# Fitting a nanobody to prophage pi2 protein 40

The surface this nanobody covers on prophage pi2 protein 40 is built from helices, a short strand and several loops. It mixes oily side chains, which tend to favor burial, with polar and charged ones that need water or a suitable partner.

Target sequence: MEKTIIIDGKQVRLKGTAATVKKYKAQFRRDLFADMFGLGIISPITPQDGSQPTIDLANADLSKVDFEVIYDLVWLYAKTANPEIADPITWLDGFDEFPISEIIPEIMDLIQSTMGAKKK

Starting nanobody: QVQLVESGGGLVQAGGSLRLSCAASGFDDNVAFIAWFRRAPGKEREFVAAILWSGDSAFYTDSVKGRFTISRDHAKNTVSLQMNSLRPEDTAVYYCAAIAEADVPYIFEIYWGQGTRVTVSA

Residues are numbered sequentially along each chain, without an antibody numbering scheme, and the nanobody's three binding loops are called CDR1, CDR2 and CDR3. All structures and effects on binding here are computed, and none has been tested experimentally.

## Leucine 52 to valine, phenylalanine 108 to glutamate

The first variant shortens binder Leu52 in CDR2 and puts an acid in place of Phe108 in CDR3. The starting design has no reliable placement on the target, so its contacts are unknown. The pair is predicted to impair binding. The variant's placement is also uncertain, and neither change can be blamed alone.

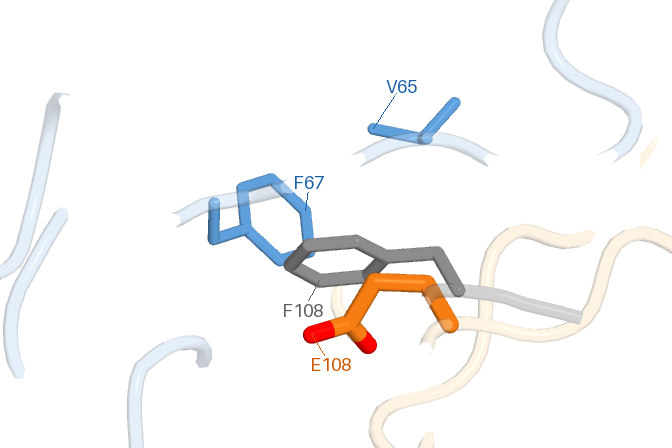
Phenylalanine 108 to glutamate near target Val65 and Phe67, with the old binder overlaid on the new pose, the old side chain gray, the new one orange and target residues blue. In every panel, a dashed line is a polar contact in that particular model; the text counts only contacts that most of the models share.

## Phenylalanine 33 to tyrosine, phenylalanine 108 to arginine

Binder Phe33 in CDR1 gains a hydroxyl, while Phe108 becomes positively charged. The model suggests that this leaves affinity lower than before. Both charged replacements at 108 fare poorly, which may reflect a need for the nonpolar ring, though each comes with a second change.

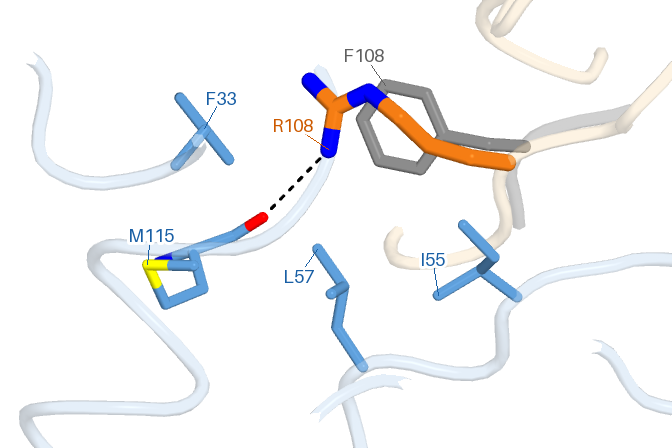
Phenylalanine 108 to arginine, overlaid in the new pose near target Phe33, Ile55, Leu57 and Met115.

## Aspartate 29 to arginine

This change reverses the charge of binder Asp29 in CDR1. It decreases predicted affinity, and there are no dependable contacts to explain why.

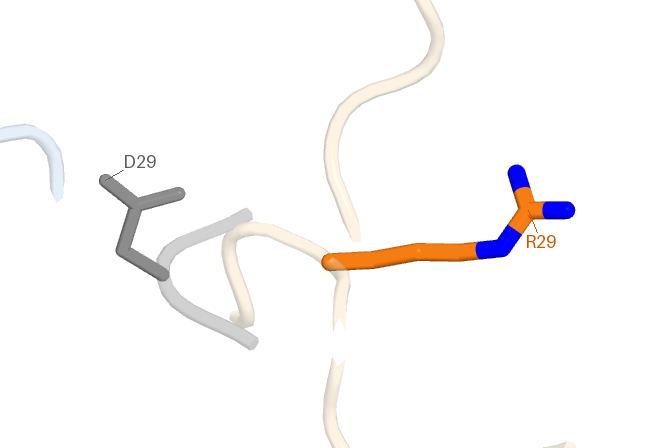
Aspartate 29 to arginine, overlaid in the new pose, with no target residue close enough to draw.

## Aspartate 29 to serine

The same aspartate now becomes a small, neutral serine. The change is roughly binding-neutral in the model and is not kept. The negative charge therefore seems dispensable, and arginine's trouble may lie in its bulk or positive charge.

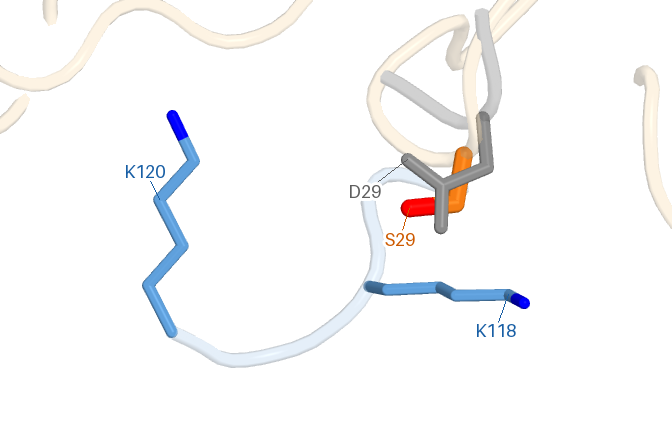
Aspartate 29 to serine near target Lys118 and Lys120.

## Alanine 50 to glutamate, phenylalanine 59 to isoleucine

In the binder's CDR2, Ala50 becomes a larger acid and Phe59 trades its ring for a branched chain. Together they are expected to weaken binding. A glutamate may be hard to fit in an alanine's space, but the structure is too uncertain to confirm this.

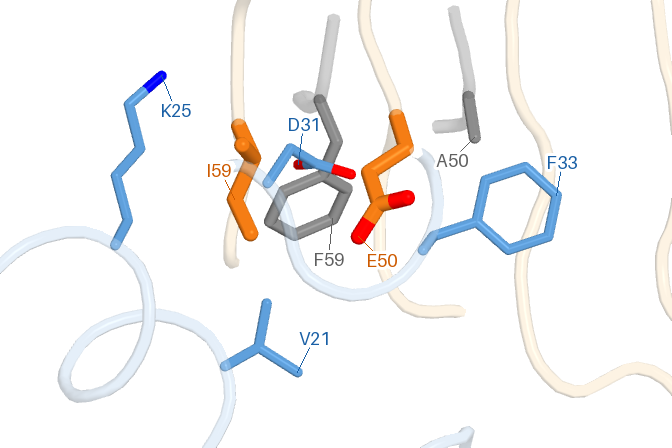
Alanine 50 to glutamate and phenylalanine 59 to isoleucine, with target Val21, Lys25, Asp31 and Phe33.

## Glutamate 101 to lysine

Binder Glu101 in CDR3 switches from negative to positive. The model puts affinity below that of the start. Charge could matter here, although no partner can be identified with confidence.

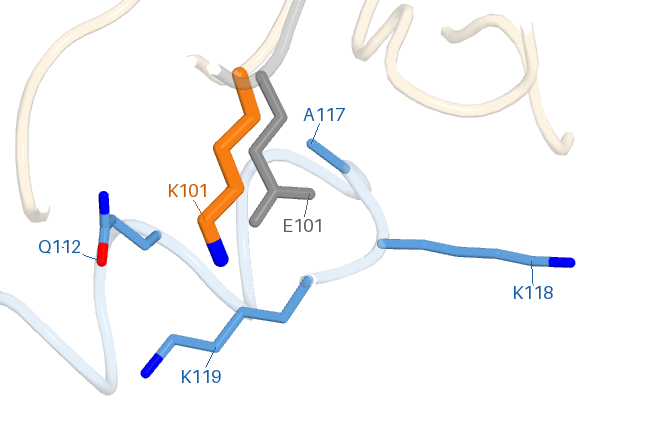
Glutamate 101 to lysine near target Gln112, Ala117, Lys118 and Lys119.

## Isoleucine 110 to threonine

Binder Ile110, late in CDR3, keeps its branched shape but becomes smaller and more polar. The change lowers computed affinity. Lost hydrophobic surface is a plausible cause, though the pose remains unresolved.

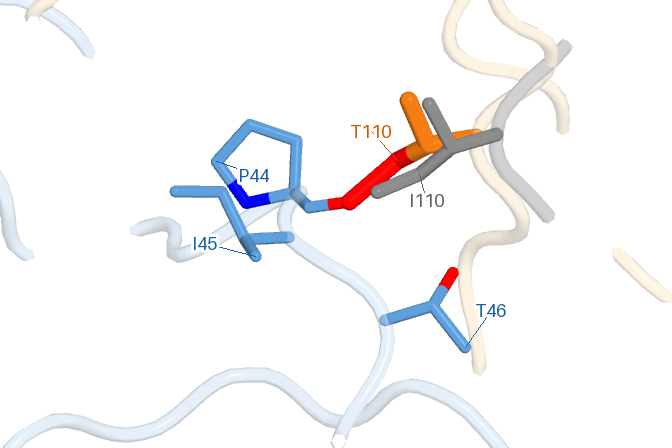
Isoleucine 110 to threonine, overlaid in the new pose near target Pro44, Ile45 and Thr46.

## Glutamate 101 to serine, tyrosine 111 to glutamine

This variant removes both a charge and an aromatic ring from CDR3. It is a predicted loss for binding. Either removal could be responsible, and no trustworthy contacts distinguish them.

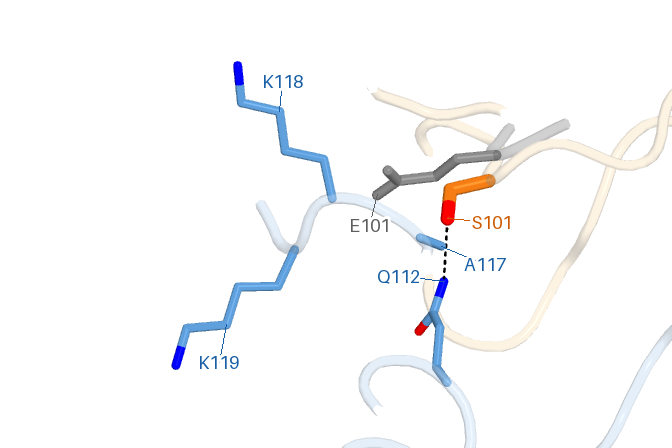
Glutamate 101 to serine near target Gln112, Ala117, Lys118 and Lys119.

## Phenylalanine 59 to tryptophan, tyrosine 106 to arginine

Binder Phe59 grows a larger ring system, and Tyr106 in CDR3 exchanges its ring for a positive charge. Modeled binding suffers. Crowding or lost aromatic packing might contribute, but the geometry is too doubtful to say.

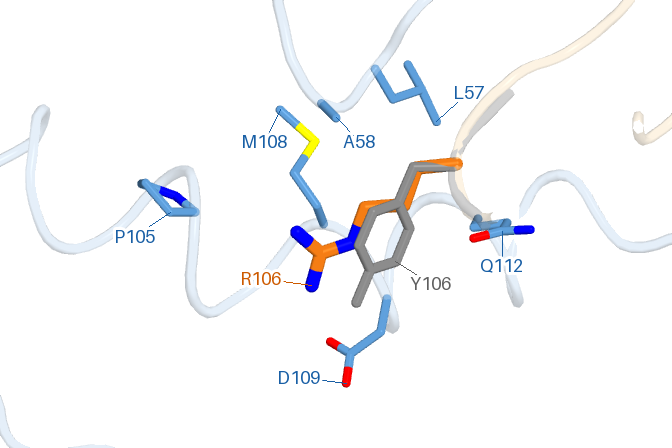
Tyrosine 106 to arginine near target Leu57, Met108, Asp109 and Gln112.

## Glutamate 101 to aspartate, phenylalanine 108 to tyrosine

Both CDR3 changes are conservative, shortening an acid and adding a hydroxyl to a ring. The model suggests that they leave affinity lower. Preserving charge and aromatic character is apparently not enough, for reasons the structure does not reveal.

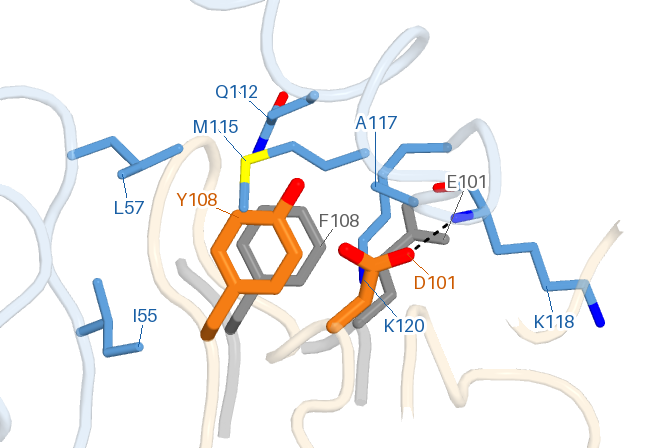
Glutamate 101 to aspartate and phenylalanine 108 to tyrosine, with target Ile55, Leu57, Gln112, Met115 and Lys118.

## Tyrosine 106 to glycine

Binder Tyr106 loses its entire side chain. This decreases predicted affinity, so the start remains the best design so far. Glycine offers little packing surface and can loosen a loop, and either effect could be at work.

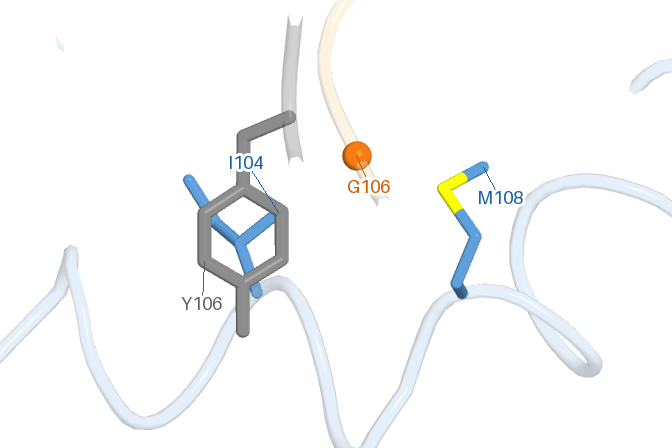
Tyrosine 106 to glycine, overlaid in the new pose near target Ile104 and Met108.

## Glutamate 109 to asparagine

Binder Glu109 in CDR3, whose contacts are unknown, becomes a shorter, neutral amide. The change is a predicted gain for binding, and this variant becomes the best design so far.

The nanobody now has a credible pose, with Asn109 resting against target Gln52. An uncharged amide may sit more comfortably beside this loop residue, since it costs less to shield from water than a carboxylate does.

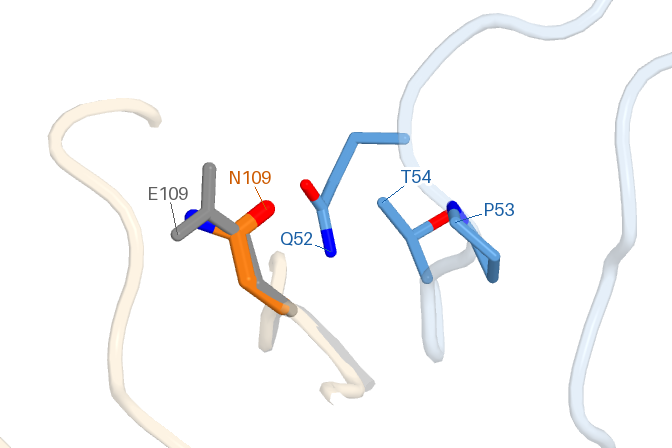
Glutamate 109 to asparagine beside target Gln52, Pro53 and Thr54.

## Phenylalanine 33 to methionine, phenylalanine 59 to histidine

With Asn109 in place, two binder rings are replaced. Binder Phe33 lies against target Phe37 and Met115, while binder Phe59 touches target Val21, Asp31 and Phe33. The pair is predicted to improve binding greatly, and both changes are carried forward.

Met33 keeps the old partners and also reaches target Phe33. His59 gives up Val21 but still touches the other residues and forms a hydrogen bond to Asp31. Elsewhere, binder Ile99 gains contact with target Phe37, while binder Tyr60 loses its backbone hydrogen bond to Asp31 and binder Phe108 leaves target Leu57.

Flexible methionine may mold itself to the oily helical patch, and histidine offers the aspartate a polar partner that phenylalanine cannot. Their separate contributions are unknown.

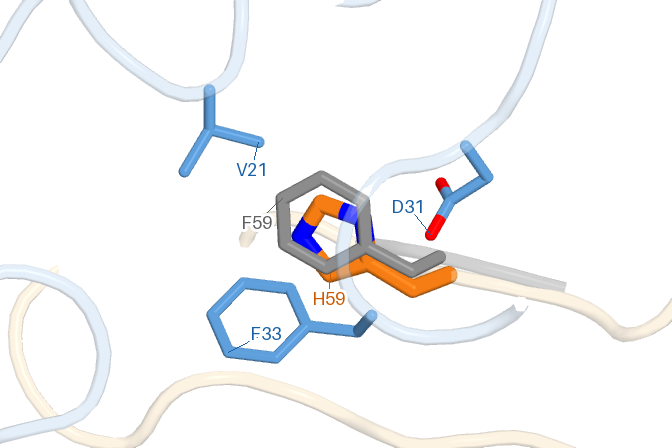
Phenylalanine 59 to histidine beside target Val21, Asp31 and Phe33.

## Isoleucine 107 to arginine, isoleucine 110 to valine

These CDR3 residues lie along the target's strand and the loop before it. Binder Ile107 touches target Thr54 and Asp56. Binder Ile110 contacts target Pro44, Pro53, Thr54 and Ile55, with backbone hydrogen bonds to Gln52 and Pro53. The model suggests that the two changes leave affinity higher, and both join the best design so far.

Arg107 stays against Thr54 and forms a salt bridge with Asp56. Val110 loses Pro44 but preserves the other interactions, and binder Phe108 gains packing against target Ile55. Pairing the aspartate with a positive charge is an appealing explanation, though valine may also help the loop settle.

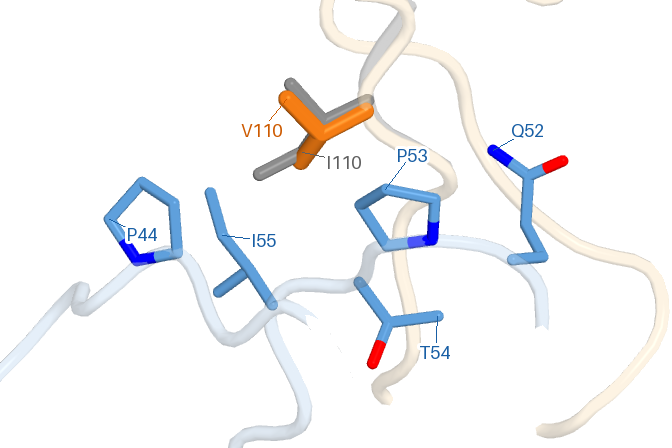
Isoleucine 110 to valine with target Pro44, Gln52, Pro53, Thr54 and Ile55.

## Histidine 59 to phenylalanine, tyrosine 106 to glycine

Binder His59, which hydrogen bonds to target Asp31 and touches target Phe33, reverts to phenylalanine. Glycine replaces binder Tyr106, which leans on target Met108 and Asp109 and bonds backbone to backbone with Leu57. Together the changes decrease predicted affinity, and neither is kept.

Phe59 regains target Val21 but loses the hydrogen bond. Gly106 keeps the Leu57 bond and adds a backbone bond to target Gln112, yet the tyrosine's packing is gone. Binder Tyr60 recovers its bond to Asp31, binder Ala32 and Glu101 meet target Met115 and Gln112 respectively, and binder Lys65 no longer sits close to the like charge of target Lys25. These gains apparently cannot offset the losses. Glycine is a reasonable suspect, having fared poorly alone, but the reversion may contribute too.

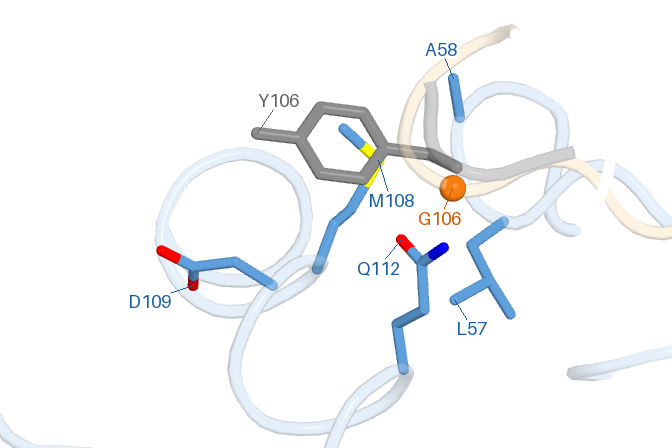
Tyrosine 106 to glycine with target Leu57, Ala58, Met108, Asp109 and Gln112.

## What this target wants from a binder

The best design overall carries Met33, His59, Arg107, Asn109 and Val110. Its predicted binding is far better than that of the start, with moderate confidence in the modeled interface.

Final nanobody: QVQLVESGGGLVQAGGSLRLSCAASGFDDNVAMIAWFRRAPGKEREFVAAILWSGDSAHYTDSVKGRFTISRDHAKNTVSLQMNSLRPEDTAVYYCAAIAEADVPYRFNVYWGQGTRVTVSA

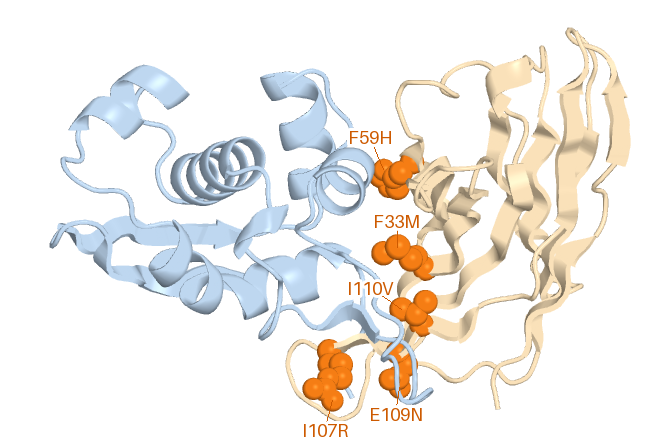
The whole final complex, with the target pale blue, the binder pale orange and side chains that differ from the start as orange spheres.

The predictions favor a CDR3 that runs along the target's strand, with binder Tyr106, Phe108 and Val110 bonding backbone to backbone with target Leu57, Ile55 and Pro53. In this stretch they favor tyrosine at 106, phenylalanine at 108, a positive charge at 107 facing target Asp56, and a branched hydrophobic residue at 110. Neutral asparagine at 109 is the only gain traced to a single change.

On the helical patch, target Phe33, Phe37 and Met115 appear to want hydrophobic cover, supplied by binder Met33, Leu52 and Ile99 and the framework's Phe37 and Phe47. At its edge, the favored design offers target Asp31 a hydrogen bond from binder position 59.

In the starting background, the predictions argue against arginine at binder position 29, lysine at 101, glycine at 106 and threonine at 110. More tentatively, because the evidence comes from paired changes, they also discourage a charge or an added hydroxyl at 108.